Biochemist: The target is the HicB-like antitoxin of toxin-antitoxin system domain-containing protein from Exiguobacterium.

Its sequence is: MQKFKYYAVITPDLEDGGFLVRFPDLENVYTEGETLLESVKHAEEVLESMLEVMIDYNDEFSPPSPVSEITIAEGESLVAVEVNVTPKGTTGDFRR

The starting minibinder is: QDRRIWYAIYERGDALYIIFRDPDAARALSGLRNVEMREDPDGTVIIRIPRGEDADEVLDFLIDHLEDRIAETGSPRHRRLFKQMIKDLRRLQ

In silico complex, binder last:
């Protein structure tokens, strides 16, 4: 089991309500939620799932940026997301 | 039923990884041939494209699927997420 912590930025969708989620240190990782609390839950699940894949392939991760280096816009929320990831030991089970 | 949708696209070392969760993803993508793909029990699809392989056919297939999802979904947030994913995929071509 390995513990990871990254910051997520949660942005209100001013047109349709709900929220969009991004990770400053994890490029091209996105999800959404209907409420702020749901968005935090979805951020945890996405982070866990992505890191499980990366660990299965022995990939290295960028360390999280210090909170002082993360800039958010007015109305956005910055949340710390912590997950525990256990390597599955099934690396290389891709099939065609 | 409203299900979580998320994606991640990252390039690392020897491969491009595309990770995608959408309720219909596994069935819709079952037509891909000659691609390293895994489906987790929760419905997440992981696609791995080794460095040096031509990804364009896989990317085109994914984009076509996402365009269908954009036309089908009644959720503005899901539509925006799918559009963003298409932008990210096209940058890889």

Structural biologist: The structures and binding changes we discuss all come from computation, not measurement.

Biochemist: The first mutant is R4K+N34T. Binder loop residue R4 lies against target H42 and forms a salt bridge with E45, while binder N34 only grazes target R96. Does it lose or gain affinity?

Structural biologist: Neither, by prediction, so the starting design remains the parent sequence. K4 preserves arginine's contacts, probably because it keeps the positive charge, and T34 makes no lasting contact.

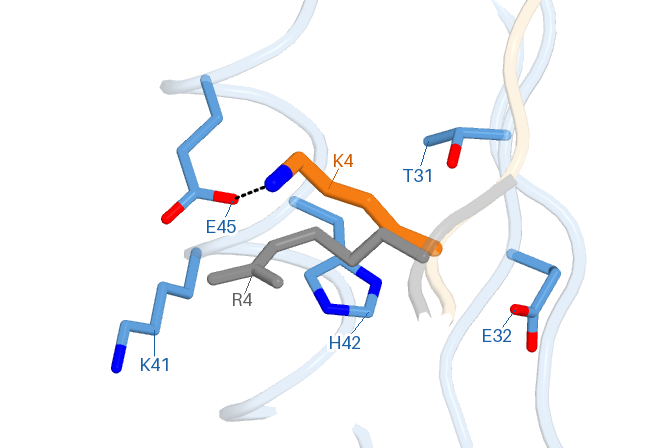
R4K near target H42 and E45, with the old side chain gray, the new one orange and target residues blue. The close-ups each come from a single predicted structure, whose polar contacts are dashed; the text counts only contacts that most of the models share.

Biochemist: In the binder's first strand, Y7 pairs backbones with target Y30 and packs against it, and A8 rests on target V29 and M50. Does Y7L+A8G improve binding?

Structural biologist: No, predicted binding is on a par with the parent sequence. L7 keeps the backbone pairing but loses the packing, and G8 hardly reaches the target. The surviving strand pairing may explain the tolerance.

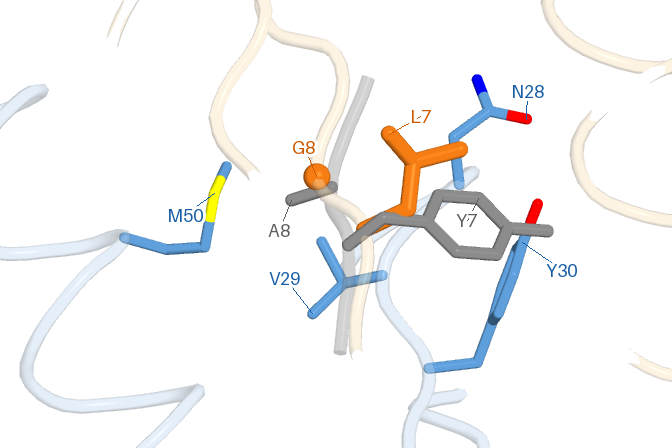
Y7L+A8G with target N28, V29, Y30 and M50.

Biochemist: In the third strand, E36 brushes target F94, R95 and R96, and M37 pairs backbones with R95. Which way does E36D+M37L shift affinity?

Structural biologist: Neither way in the model. D36 gains packing on target F94 and a salt bridge to R96, and L37 keeps the pairing. A salt bridge near the target's chain end may be too exposed to add much.

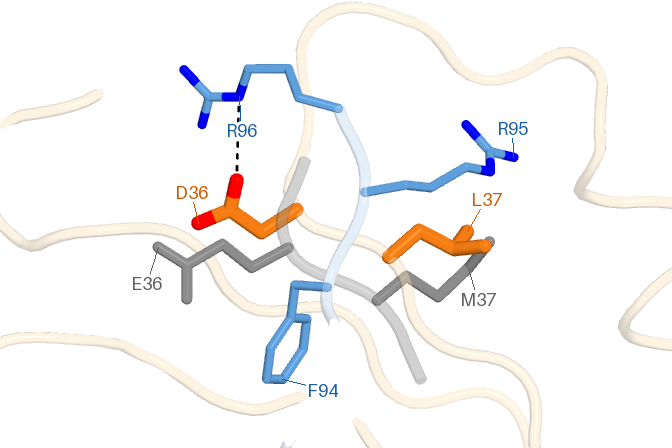
E36D+M37L beside target F94, R95 and R96.

Biochemist: R21, in the binder's second strand, has no consistent contact with the target. Is R21M a loss or a gain?

Structural biologist: Computed affinity stays about level. Methionine makes no lasting contact either, so this position probably contributes little.

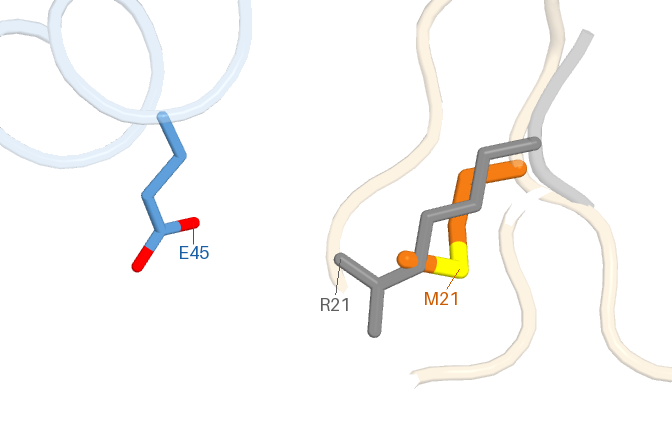
R21M with target E45.

Biochemist: W6, in the first strand, packs against target T31, V46 and S49. Does W6S bind better?

Structural biologist: Yes, predicted binding improves greatly, and this becomes the parent sequence. S6 hydrogen-bonds to target T31 and still touches V46. Binder I5 gains a backbone hydrogen bond to target E32, and binder Y7 and Y10 reach target N28 and V53, although a few polar contacts elsewhere disappear. I infer that tryptophan crowds this spot, whereas small, polar serine lets the strand settle.

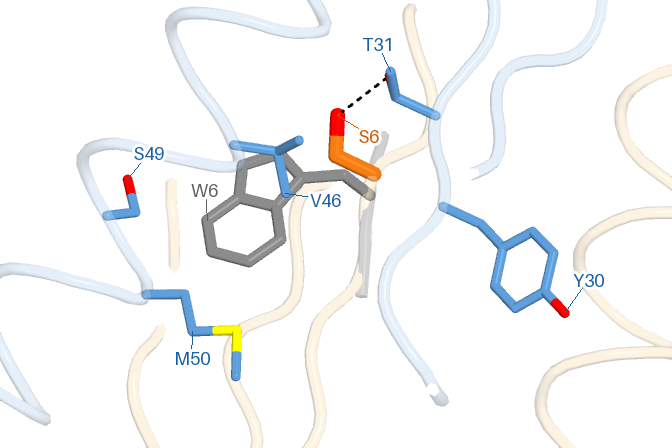
W6S among target Y30, T31, V46, S49 and M50.

Biochemist: With S6 in place, R4 still packs on target H42 and E45 and forms its salt bridge with E45. Which direction does R4K alone take affinity?

Structural biologist: Downward, the model predicts. K4 keeps the salt bridge and the H42 contact but stops packing on E45. That lost packing may matter, since lysine retains it in the earlier, neutral mutant, which also has W6 and T34.

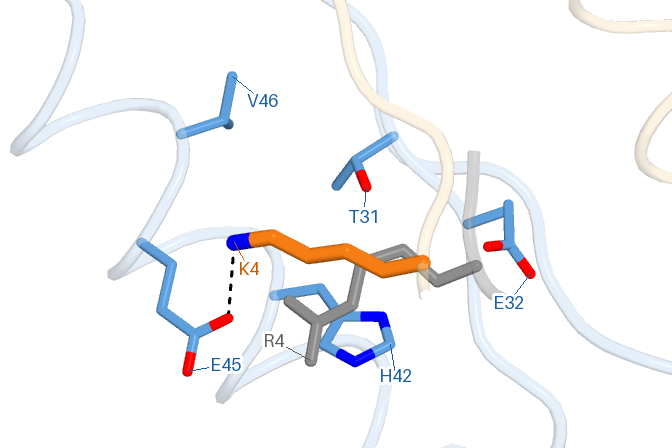
R4K near target T31, E32, H42, E45 and V46.

Biochemist: In the third helix, P76 touches target D16, and D88 touches target N28. Does P76K+D88L lose or gain affinity?

Structural biologist: It is predicted to lose a great deal. K76 adds a salt bridge to target E15 and a backbone hydrogen bond to D16, and L88 packs on N28 and Y30. However, binder Y7 loses its packing on those same residues, and binder S75 loses its hydrogen bond to D16. Leucine may displace Y7, or the helix may need proline's rigidity; I can't separate the substitutions.

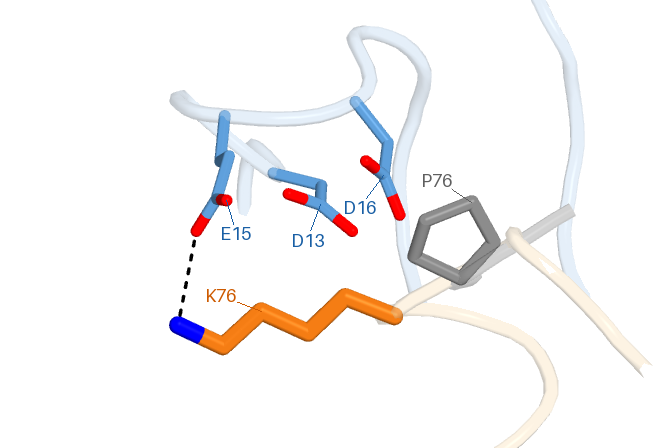
P76K beside target D13, E15 and D16.

Biochemist: R12, in the first strand, lies against target Y57 and D59, with a salt bridge to D59. Is binding improved by R12M?

Structural biologist: No, it is modelled as comparable. Methionine keeps the packing without the salt bridge, suggesting that a long side chain suffices here.

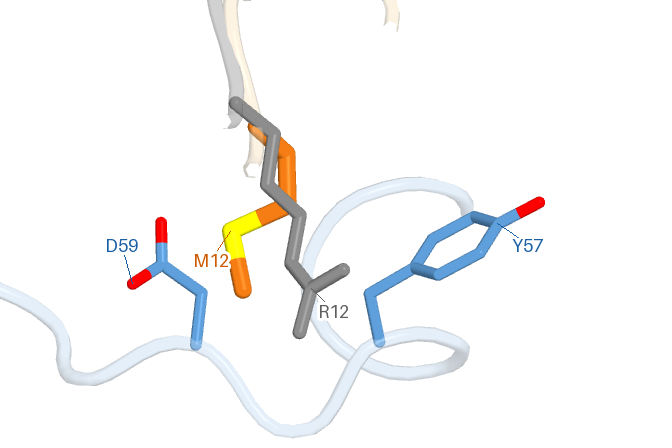
R12M against target Y57 and D59.

Biochemist: Binder I5 hydrogen-bonds through its backbone to target T31 and E32. Y17, in the second strand, packs on target V53 and Y57 and hydrogen-bonds to Y57. Where does I5S+Y17F move affinity?

Structural biologist: It is expected to stay put. S5 keeps the backbone bonds, while F17 retains the packing and adds target F94. Y17's hydrogen bond goes, as does the one from binder S6 to target T31. The ring at 17 seems to matter more than its hydroxyl.

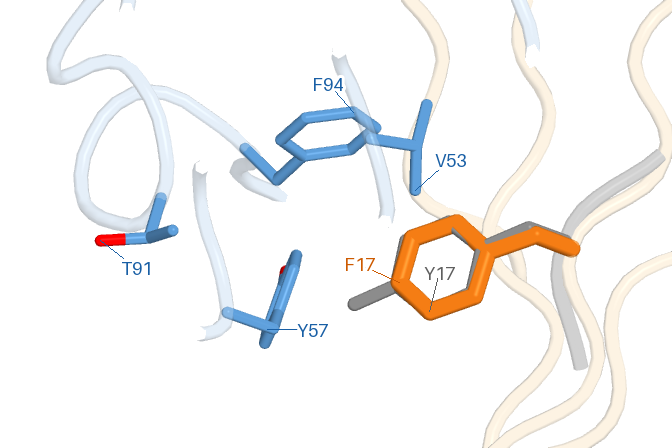
Y17F among target V53, Y57, T91 and F94.

Biochemist: Take R12M+D88N, again changing the arginine on target Y57 and D59 and the aspartate on target N28. Loss or gain?

Structural biologist: Neither is predicted. M12 packs as before, and N88 adds a hydrogen bond to N28. Since R12M alone is neutral, this similarly sized, polar replacement at 88 appears tolerated too.

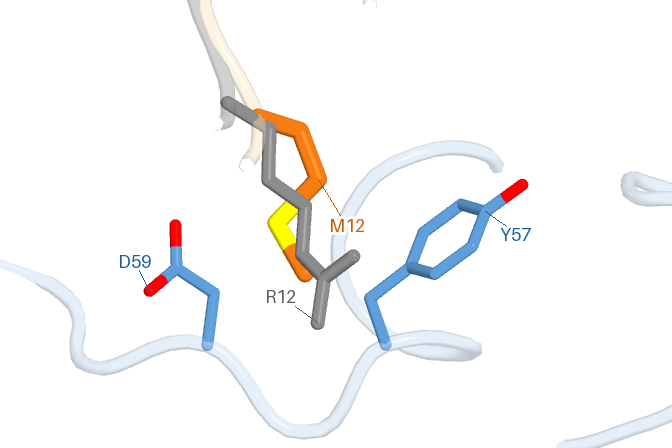
R12M with target Y57 and D59.

Biochemist: R4 contacts target H42 and E45, and H78, in the third helix, packs on and hydrogen-bonds to target E32. Does R4H+H78Q improve binding?

Structural biologist: Yes, computed binding improves, and both substitutions join W6S in the parent sequence. H4 gives up the E45 salt bridge but hydrogen-bonds to and packs on H42. Q78 keeps the hydrogen bond to E32 without the packing. Meanwhile, target D16 switches its salt bridge from binder R77 to R80. The bond to H42 may help, but neither substitution can take the credit alone.

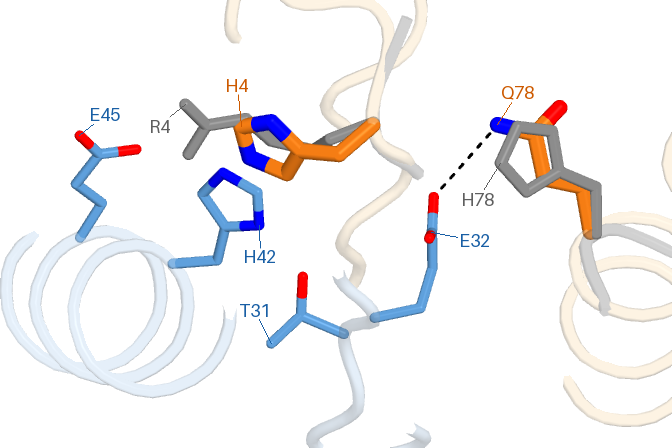
R4H+H78Q with target T31, E32, H42 and E45.

Biochemist: Binder loop residue D2 hydrogen-bonds to target H42, and M37 pairs backbones with target R95. What direction do you expect for D2N+M37L?

Structural biologist: Neither; affinity is predicted to hold. N2 lets go of H42, while binder H4 picks up a hydrogen bond to target E45, perhaps compensating. L37 again keeps the backbone pairing.

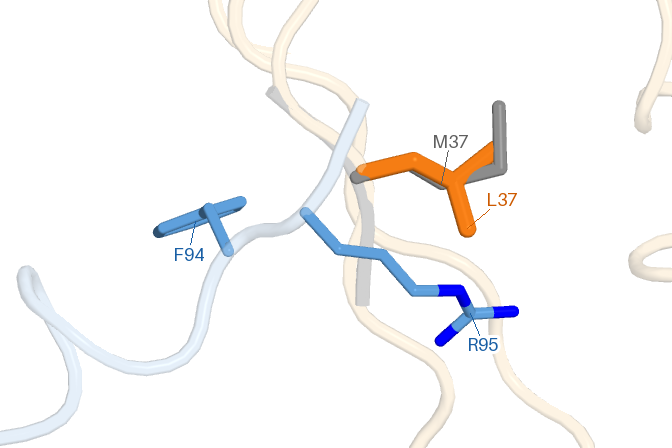
M37L alongside target F94 and R95.

Biochemist: R77, in the third helix, hydrogen-bonds to the backbone of target G17, packs on G18, F19, L20 and E32, and forms a salt bridge with E32. Does R77F gain or lose?

Structural biologist: It loses heavily in the prediction. F77 touches target G17, G18 and E32, but the hydrogen bond and salt bridge are gone. This site probably needs arginine's combination of reach, positive charge and hydrogen-bond donors.

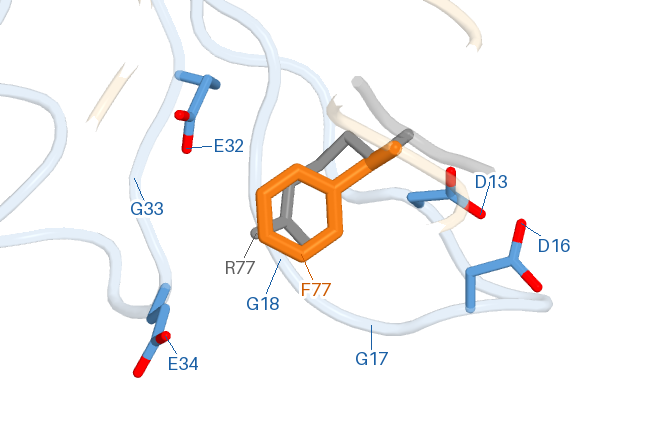
R77F near target D13, D16, G17, G18 and E32.

Biochemist: Does R77Y, replacing that same arginine between target G17 and E32, bind better than the parent sequence?

Structural biologist: No, modelled binding declines, though less severely than with phenylalanine. Y77 packs on target G17, G18, L20 and E32 but restores neither polar interaction. Its hydroxyl may suit these acidic surroundings better than a bare ring does.

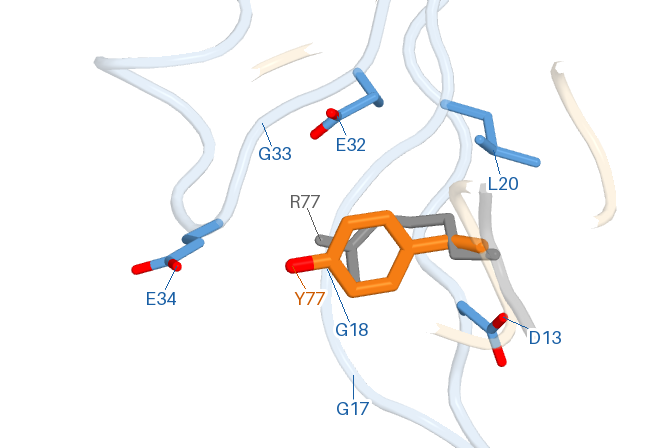
R77Y near target G17, G18, L20 and E32.

Biochemist: Along that helix, R80 forms salt bridges with target D13, E15 and D16, and L81 packs on target T31 and E32. Which way does R80I+L81F send affinity?

Structural biologist: Downward, by prediction. I80 has no lasting contact. F81 extends its packing to target L20 and Y30, but binder Q78 loses its hydrogen bond to E32. Leaving the acidic patch without R80 is a plausible cause, though the bulkier F81 could contribute.

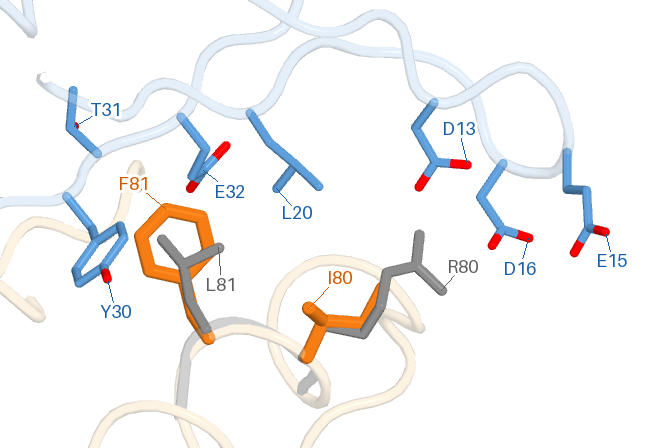
R80I+L81F with target D13, E15, D16, L20, Y30, T31 and E32.

Biochemist: Binder Y7 pairs backbones with target Y30 and packs against it. Does Y7N lose or gain affinity?

Structural biologist: The model has it losing. N7 keeps those contacts and adds hydrogen bonds to target Y30 and the N28 backbone, while binder L81 and D88 lose packing on target T31 and N28. Given that leucine is tolerated in Y7L+A8G, the new bonds may not repay the cost of taking a polar amide out of water.

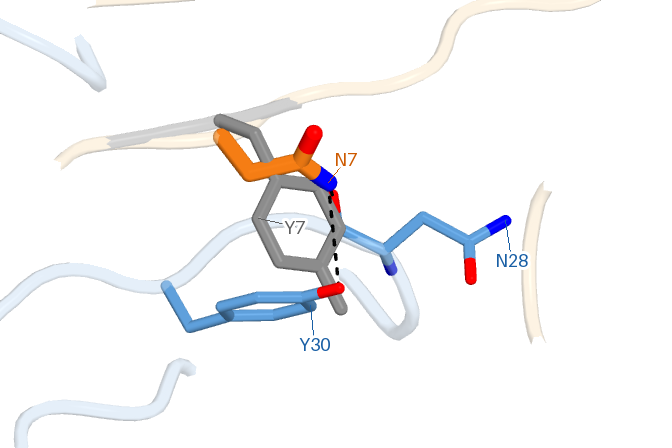
Y7N beside target N28 and Y30.

Biochemist: I5, in the first strand, makes backbone hydrogen bonds to target T31 and E32. Is I5V an improvement?

Structural biologist: No, predicted binding is much the same. Valine keeps those bonds, as serine does, so this position appears to work mainly through its backbone.

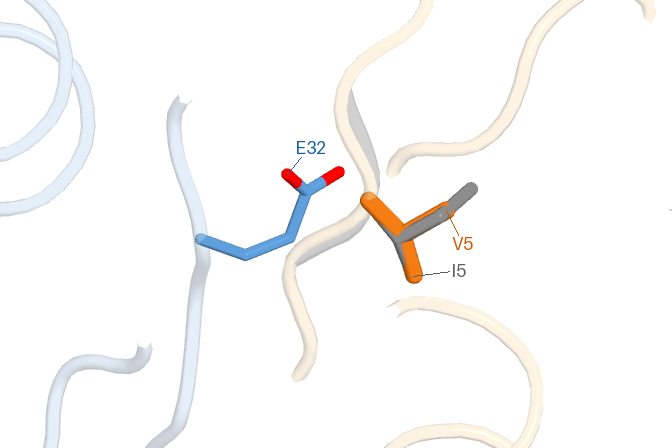
I5V next to target E32.

Biochemist: The binder's own D56, in its second helix, has no stable target contact. How does D56R shift affinity?

Structural biologist: In neither direction, as computed. R56 makes no lasting contact either, so the charge reversal is probably too remote to matter.

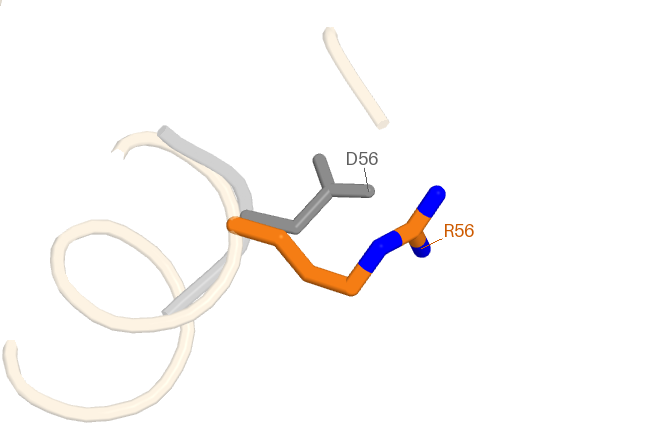
D56R, with no target residue close enough to be drawn.

Biochemist: What about Y7E, replacing the tyrosine that pairs with and packs on target Y30? Gain or loss?

Structural biologist: A large predicted loss. E7 keeps those contacts and hydrogen-bonds to Y30, but binder R77, L81 and D88 lose packing on target G18, T31 and N28. Partly burying a charge probably costs even more than burying asparagine, especially against an acidic target.

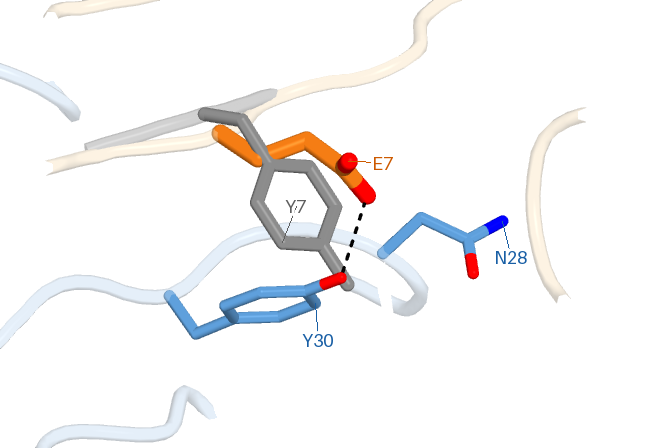
Y7E beside target N28 and Y30.

Biochemist: Which design comes out best overall?

Structural biologist: The one carrying R4H+W6S+H78Q. Its interface is predicted with confidence, and its computed binding is far better than the starting design's.

Its sequence is: QDRHISYAIYERGDALYIIFRDPDAARALSGLRNVEMREDPDGTVIIRIPRGEDADEVLDFLIDHLEDRIAETGSPRQRRLFKQMIKDLRRLQ

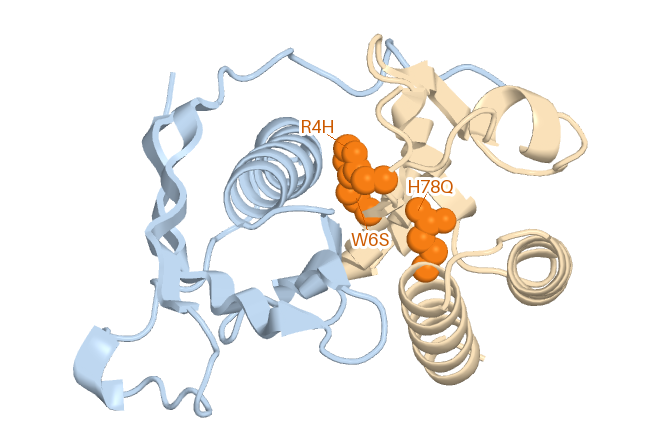
The whole final complex, with the target pale blue, the binder pale orange and side chains that differ from the start as orange spheres.

Biochemist: So what does this target want from a binder?

Structural biologist: The predictions favor a binder strand, residues 5 to 9, paired with the target from N28 to E32. Position 6 does best with small, polar serine, and position 7 with tyrosine or possibly leucine. Binder A8, Y10, Y17 and I19 cover the target's hydrophobic surface around V29, M50, V53, M54 and Y57, though only 8 and 17 are varied here.

On the helix, the predictions favor arginine at 77 for target G17 and E32, and probably at 80 for target D13, E15 and D16. H4 and Q78 are favored as a pair, hydrogen-bonding to target H42 and E32. Binder positions 5, 12, 21, 37 and 56 tolerate the replacements tried.

They argue against tryptophan at 6, asparagine or glutamate at 7, aromatic rings at 77, lysine at 4 alongside S6, and the combinations P76K+D88L and R80I+L81F. An added hydrogen bond or salt bridge does not by itself mean better predicted binding.